Interviewer: The target is the head-to-tail stopper from unclassified Caudoviricetes.

Target sequence: MADDFTEAFEEWLTATVTVRTFLGPGPKGPRFTDPVSVGPTEDHPGVMVKDGNRLVRGSDTEERMSDASLVMPLVHAAHFEPESEVTLPDGRVRVVVSRSSDRVGLPLAHCRVVLS

Starting minibinder sequence: QKLDIRNGTISRKEAFKEMKDYIKENGDEKALLDFVDAAEKMKDPRSIMRAARDLLMSGDPNFDENLFFPLLERMYYVFKN

Co-folded model of the target and the binder:
Amino acid sequence: MADDFTEAFEEWLTATVTVRTFLGPGPKGPRFTDPVSVGPTEDHPGVMVKDGNRLVRGSDTEERMSDASLVMPLVHAAHFEPESEVTLPDGRVRVVVSRSSDRVGLPLAHCRVVLS
Amino acid sequence: QKLDIRNGTISRKEAFKEMKDYIKENGDEKALLDFVDAAEKMKDPRSIMRAARDLLMSGDPNFDENLFFPLLERMYYVFKN
């Protein structure tokens, strides 16, 4: 019964994102790792993308989410240094504003990443 | 004022009342109260967690995630005990 809560939580975490982790400034501008896919593996669930709503002024007139955030297991957190570039499943590129851990040591421990 | 997440000595009915009182003392957010009311009527954790996911993904700008996760963990321990 209680295990079903944690299993269901892991089932929320189905997305894959691509991350270029920020490595600091350099002589040619900000430095990043090569892109790495962060998503479900045999051993760990992936990521949940949480979006808000906003109108986006663009050529396609499609509404796009703003103020996106990510929820993930703690094991993925190291990829998401502030200023890292994240490519969402729909192709949008966002920048990590902040990274924090929540509920550490409890059944729903997770990392939260705020994107802009 | 604090939610005693692991308390297994009170009934399910009392635990859900405790959760609602906690919400009322911490912003009285209607979306969280409606969620806890609905979850009390559900018999299985997977139904509760589906409703929880729908709430979290609803995009409500006033939604307080800091209250949301402790409530889910309280429900976890209600079903554990």

Designer: Every structure and outcome here reflects a computed picture of the interface rather than a laboratory measurement.

Interviewer: What does Arg6Trp+Leu56Val+Asn66Asp do to the binder?

Designer: It is expected to reduce affinity. The shorter Val56 keeps the target's Trp12 and Met48 but no longer reaches Lys50, while binder positions 6 and 66 lose marginal contacts. No single mutation can be blamed.

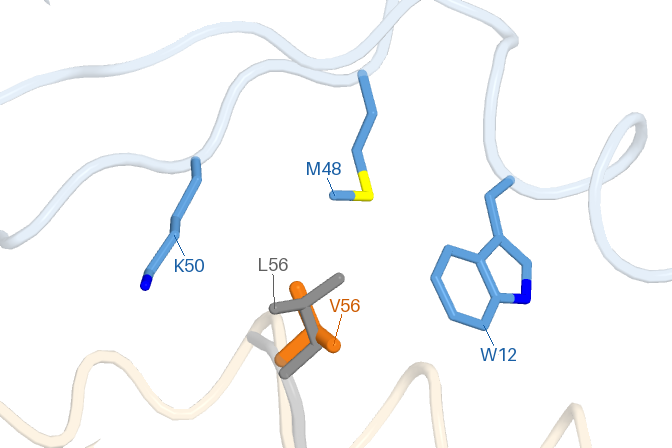
Leu56Val beside target Trp12, Met48 and Lys50, with the old side chain gray, the new one orange and target residues blue. In every panel, a dashed line is a polar contact in that particular model; some don't hold up in repeat predictions, and the text doesn't count them.

Interviewer: And Ile48Tyr+Leu56Ala+Met57Asp?

Designer: This too is predicted to reduce affinity. Tyr48 still meets target Phe5, but Ala56 loses target Met48, and Asp57 no longer lies against target Lys50. A new backbone hydrogen bond to that lysine may not repay the lost nonpolar surface.

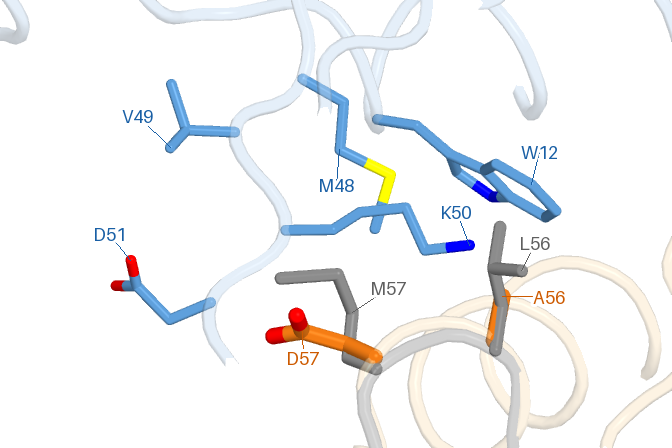
Leu56Ala+Met57Asp near target Trp12, Met48 and Lys50.

Interviewer: What about Met49Trp+Phe79Tyr?

Designer: A large reduction in affinity is expected. The binder's flexible Met49 fits among target Phe5, Ala8, Phe9 and Trp12, whereas rigid tryptophan misses Phe9 and Trp12. Tyr79 also loses target Met1 and Phe5, so either mutation could matter.

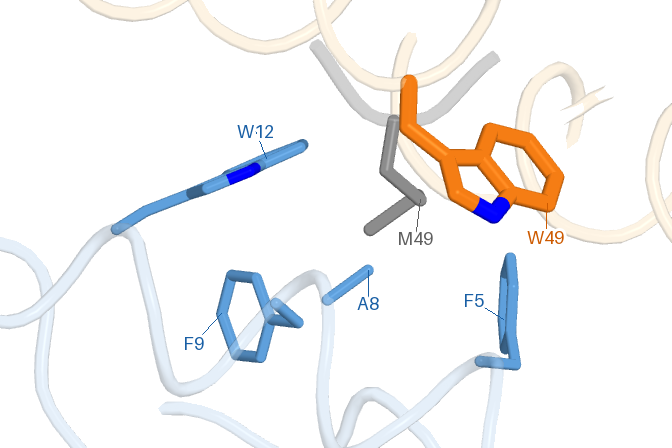
Met49Trp with target Phe5, Ala8, Phe9 and Trp12.

Interviewer: How does Phe69His+Leu72Lys fare?

Designer: It is expected to reduce affinity sharply. Originally, Phe69 rests against target Phe9, Arg103, Leu108 and His110, and Leu72 also meets Leu108. Polar replacements probably suit this patch poorly, but the mutant cannot be placed reliably on the target.

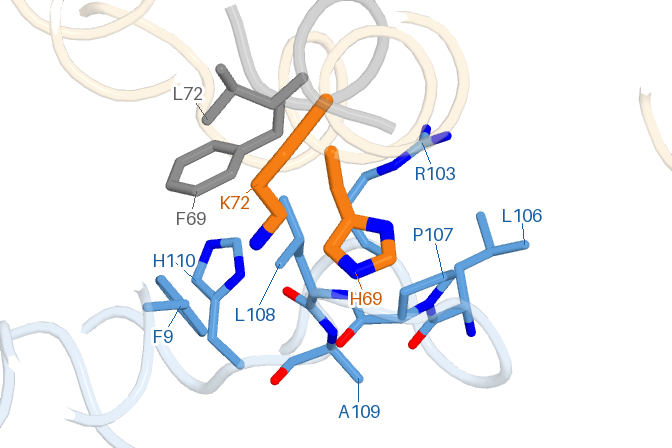
Phe69His+Leu72Lys laid onto the earlier design's pose, near target Phe9, Leu108 and His110.

Interviewer: And Pro45Tyr+Phe69Thr?

Designer: Predicted affinity again falls steeply. The binder gives up its ring at 69 and the proline lying against target Met1, Asp4 and Phe5. The resulting complex is too uncertain to describe new contacts.

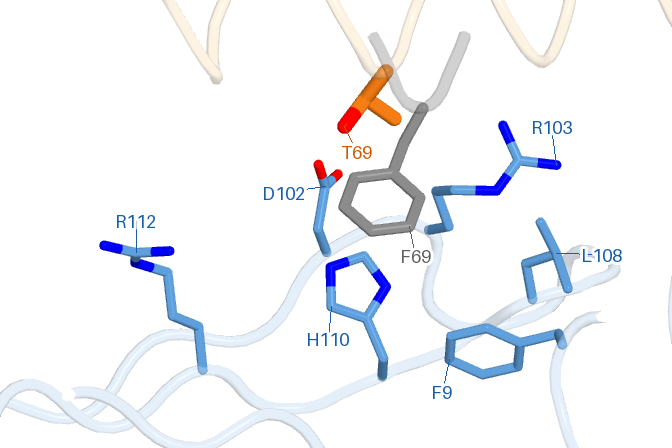
Phe69Thr with target Phe9, Arg103, Leu108 and His110.

Interviewer: What happens with Leu56Arg+Glu65Asn+Phe69Tyr?

Designer: Affinity is expected to stay about level. Tyr69 retains target Phe9, Arg103 and His110. Asn65 loses the salt bridges to target Lys50 and Arg112, and Arg56 brings positive charge near both, though its hydrogen bond to target Ser69 may compensate.

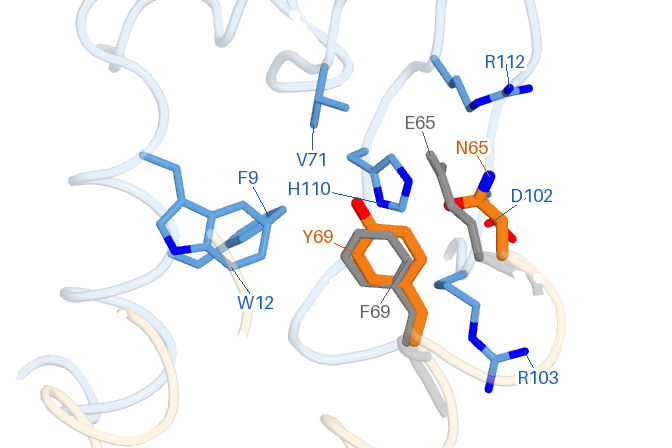
Glu65Asn+Phe69Tyr near target Phe9, Arg103, His110 and Arg112.

Interviewer: And Leu56Tyr+Phe69Tyr?

Designer: The prediction is essentially unchanged affinity. Tyr56 trades target Trp12 for Val71, and Tyr69 again keeps most of phenylalanine's partners, suggesting the added hydroxyl is tolerated. The starting design remains the running best.

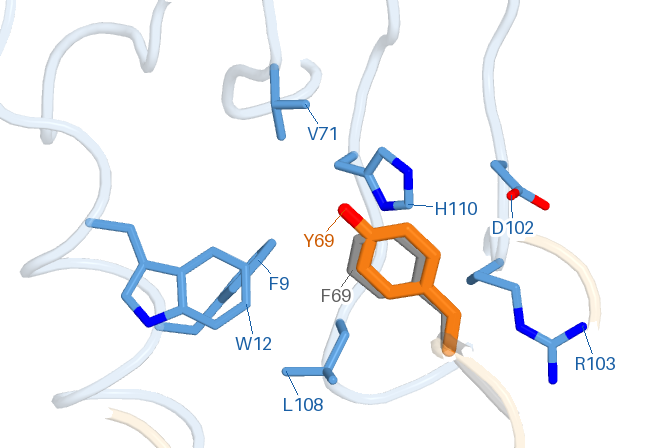
Phe69Tyr among target Phe9, Trp12, Arg103 and His110.

Interviewer: What does Asp64Asn+Pro70Ala+Tyr77Phe do?

Designer: It is expected to enhance affinity, and becomes the running best. The contacts don't explain why: loop residue 64 has no lasting target partner before or after, Ala70 only grazes target Arg103 where proline sat against it, and Phe77 meets target Pro107 as tyrosine did.

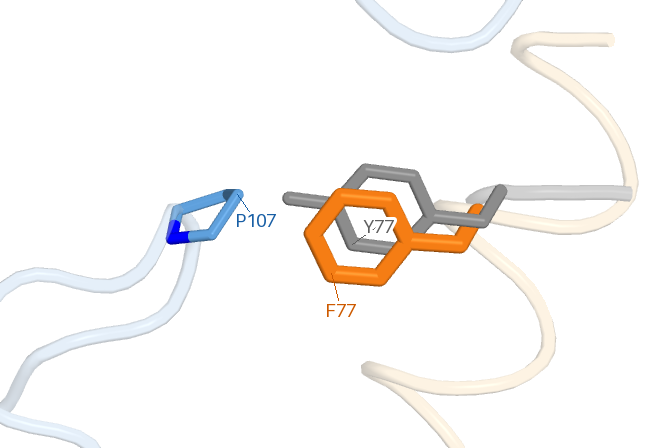
Tyr77Phe beside target Pro107.

Interviewer: From there, what about Arg46His+Tyr76Met+Phe79Tyr?

Designer: Expected affinity hardly moves, so these are not kept. His46 exchanges salt bridges with target Glu7 and Glu11 for contact with Asp4 and Ala8. Met76 and Tyr79 both stay on target Phe5, and Met76 adds Asp3 and Leu108 while leaving Ala2 and Thr6. Gains and losses may cancel.

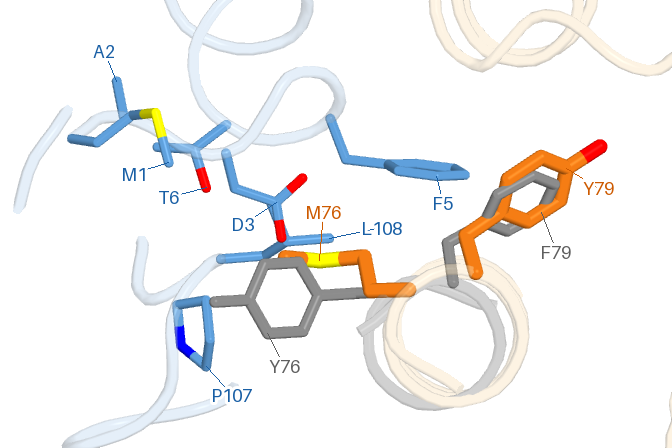
Tyr76Met+Phe79Tyr near target Met1, Phe5, Pro107 and Leu108.

Interviewer: And Glu65Gln+Phe68Leu+Phe69Arg?

Designer: This mutant is expected to reduce affinity greatly. Gln65 cannot form glutamate's salt bridges, Leu68 loses target Trp12, and Arg69 replaces aromatic packing with a positive charge near target Arg112. Poorer packing and repulsion plausibly both contribute.

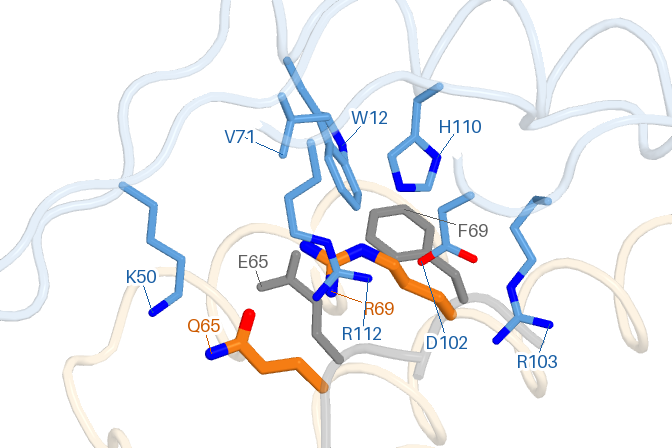
Glu65Gln+Phe69Arg with target Trp12, Lys50 and Arg112.

Interviewer: How about Gly59Ser+Glu73Thr?

Designer: Enhanced affinity is expected, and both join the running best. In a binder loop, Ser59 hydrogen-bonds to target Lys50, where glycine had no stable contact. Thr73 gives up a salt bridge with target Arg103 but still touches it, and hydrogen-bonds to the backbone of target Pro107. Either mutation may supply the gain.

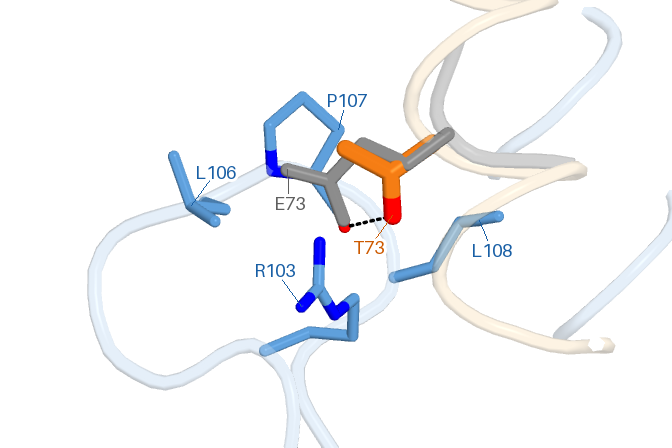
Glu73Thr beside target Arg103, Leu106, Pro107 and Leu108.

Interviewer: What comes of Ala52Val+Arg53Thr+Tyr76Trp?

Designer: Predicted affinity drops substantially. Binder positions 52 and 53 largely let go of target Trp12, as does Phe69, and Ser59 loses its bonds to target Lys50. Trp76 adds a hydrogen bond to the backbone of target Ala2, apparently too little to compensate.

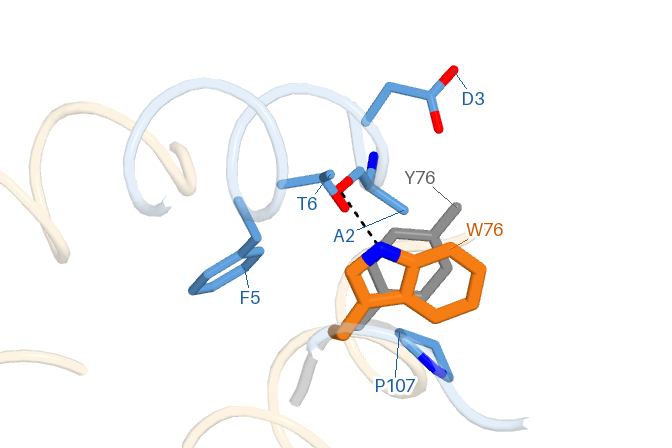
Tyr76Trp near target Ala2, Phe5 and Pro107.

Interviewer: And Ser59Gly+Ala70Pro+Thr73Glu?

Designer: Restoring these starting residues is expected to reduce affinity. Pro70 regains its packing and Glu73 its salt bridge with target Arg103, but the hydrogen bonds to target Lys50 and Pro107 disappear. They may be worth more, even though Glu73 bonds to the backbone of target Leu108.

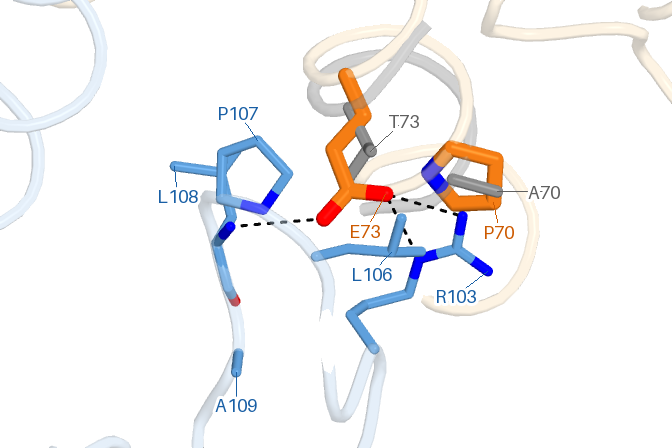
Ala70Pro+Thr73Glu with target Arg103, Pro107 and Leu108.

Interviewer: What about Arg53Tyr+Glu65Tyr+Thr73Phe?

Designer: Reduced affinity is the prediction. The rings reach additional target residues, including Met48, Val71 and Leu106. However, Tyr65 forfeits the salt bridges to target Lys50 and Arg112, and Phe73 lacks a hydroxyl to bond with target Pro107. Extra bulk seems a poor substitute.

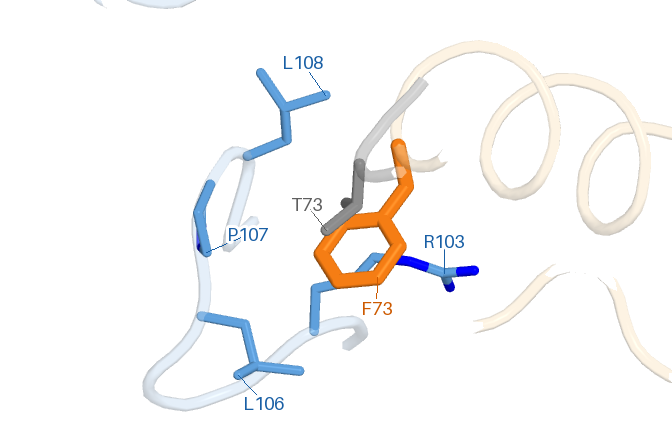
Thr73Phe beside target Arg103, Leu106 and Pro107.

Interviewer: And Arg46Leu+Arg53Tyr+Leu72Met?

Designer: That combination is expected to reduce affinity. Tyr53 adds target Met48 and Met72 adds target Trp12, while Leu46 loses the salt bridges to target Glu7 and Glu11. The His46 mutant loses those without an overall penalty, so the cause is uncertain.

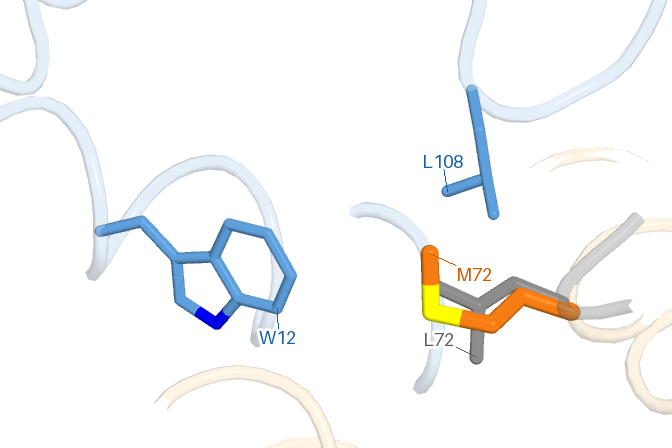
Leu72Met with target Trp12 and Leu108.

Interviewer: How does Arg46Tyr+Arg53Tyr+Phe68Asn do?

Designer: A severe reduction in affinity is expected. It removes the charge facing target Glu7 and Glu11 and changes residues that cradle target Trp12. Losing the binder's Phe68 ring may be costly, but no dependable bound arrangement emerges to confirm that.

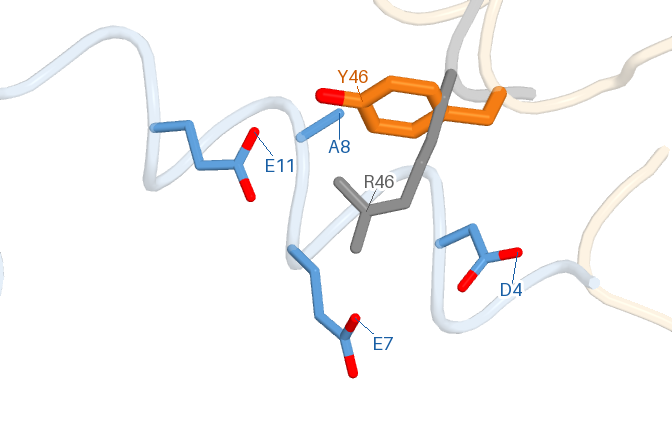
Arg46Tyr laid onto the earlier design's pose, near target Asp4, Glu7, Ala8 and Glu11.

Interviewer: And Leu56Val+Phe69Asp+Leu72Ala?

Designer: It is predicted to reduce affinity markedly. Val56 loses target Met48, and Ala72 scarcely reaches target Leu108. Asp69 forms a salt bridge with target Arg112, but abandons Phe9 and Trp12 and sits near the target's negative Asp102. Lost hydrophobic packing probably outweighs the new bridge.

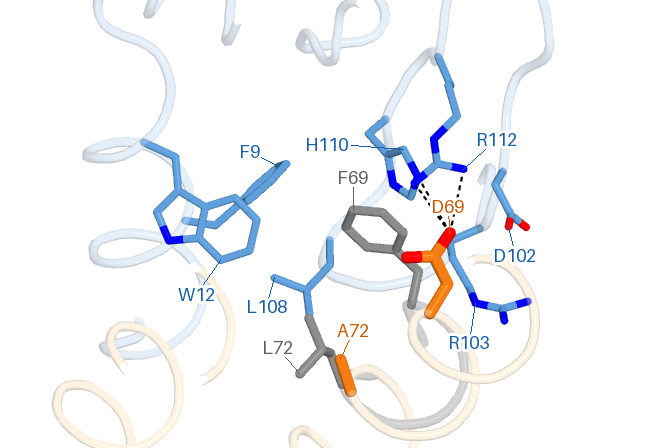
Phe69Asp+Leu72Ala among target Phe9, Trp12, Asp102, Leu108 and Arg112.

Interviewer: Which design comes out best overall?

Designer: The one carrying Gly59Ser+Asp64Asn+Pro70Ala+Glu73Thr+Tyr77Phe, which together are expected to enhance affinity greatly over the start, with a confidently modelled interface.

Its sequence: QKLDIRNGTISRKEAFKEMKDYIKENGDEKALLDFVDAAEKMKDPRSIMRAARDLLMSSDPNFNENLFFALLTRMYFVFKN

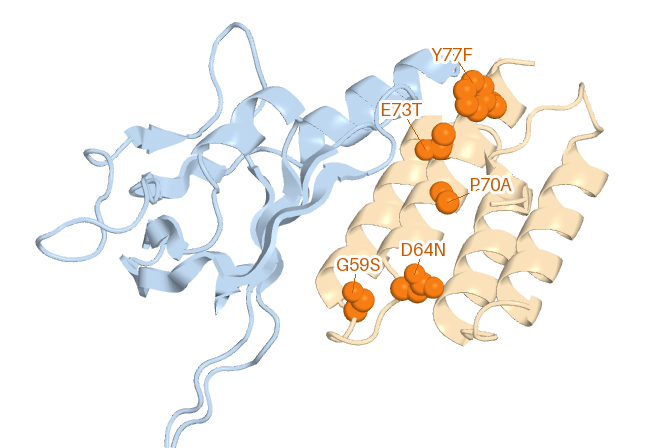
The whole final complex, with the target pale blue, the binder pale orange and side chains that differ from the start as orange spheres.

Interviewer: What does this target want from a binder?

Designer: The predictions favor a nonpolar face on the binder's third and fourth helices, covering target Phe5, Phe9 and Trp12. That means flexible Met49, small Ala52, a sizeable residue at 56, Phe68, Leu72, and phenylalanine or tyrosine at 69.

Around that core, they favor small hydroxyl side chains: Ser59 for target Lys50 and Thr73 for the backbone of target Pro107. Binder Arg46 and Glu65 complement nearby target charges, though some mutants lose their salt bridges at no overall cost.

They disfavor small or charged residues at 69, shrinking 56, tryptophan at 49, and stripping packing from target Trp12. Because the mutations all come in groups, each preference at a single position remains an inference.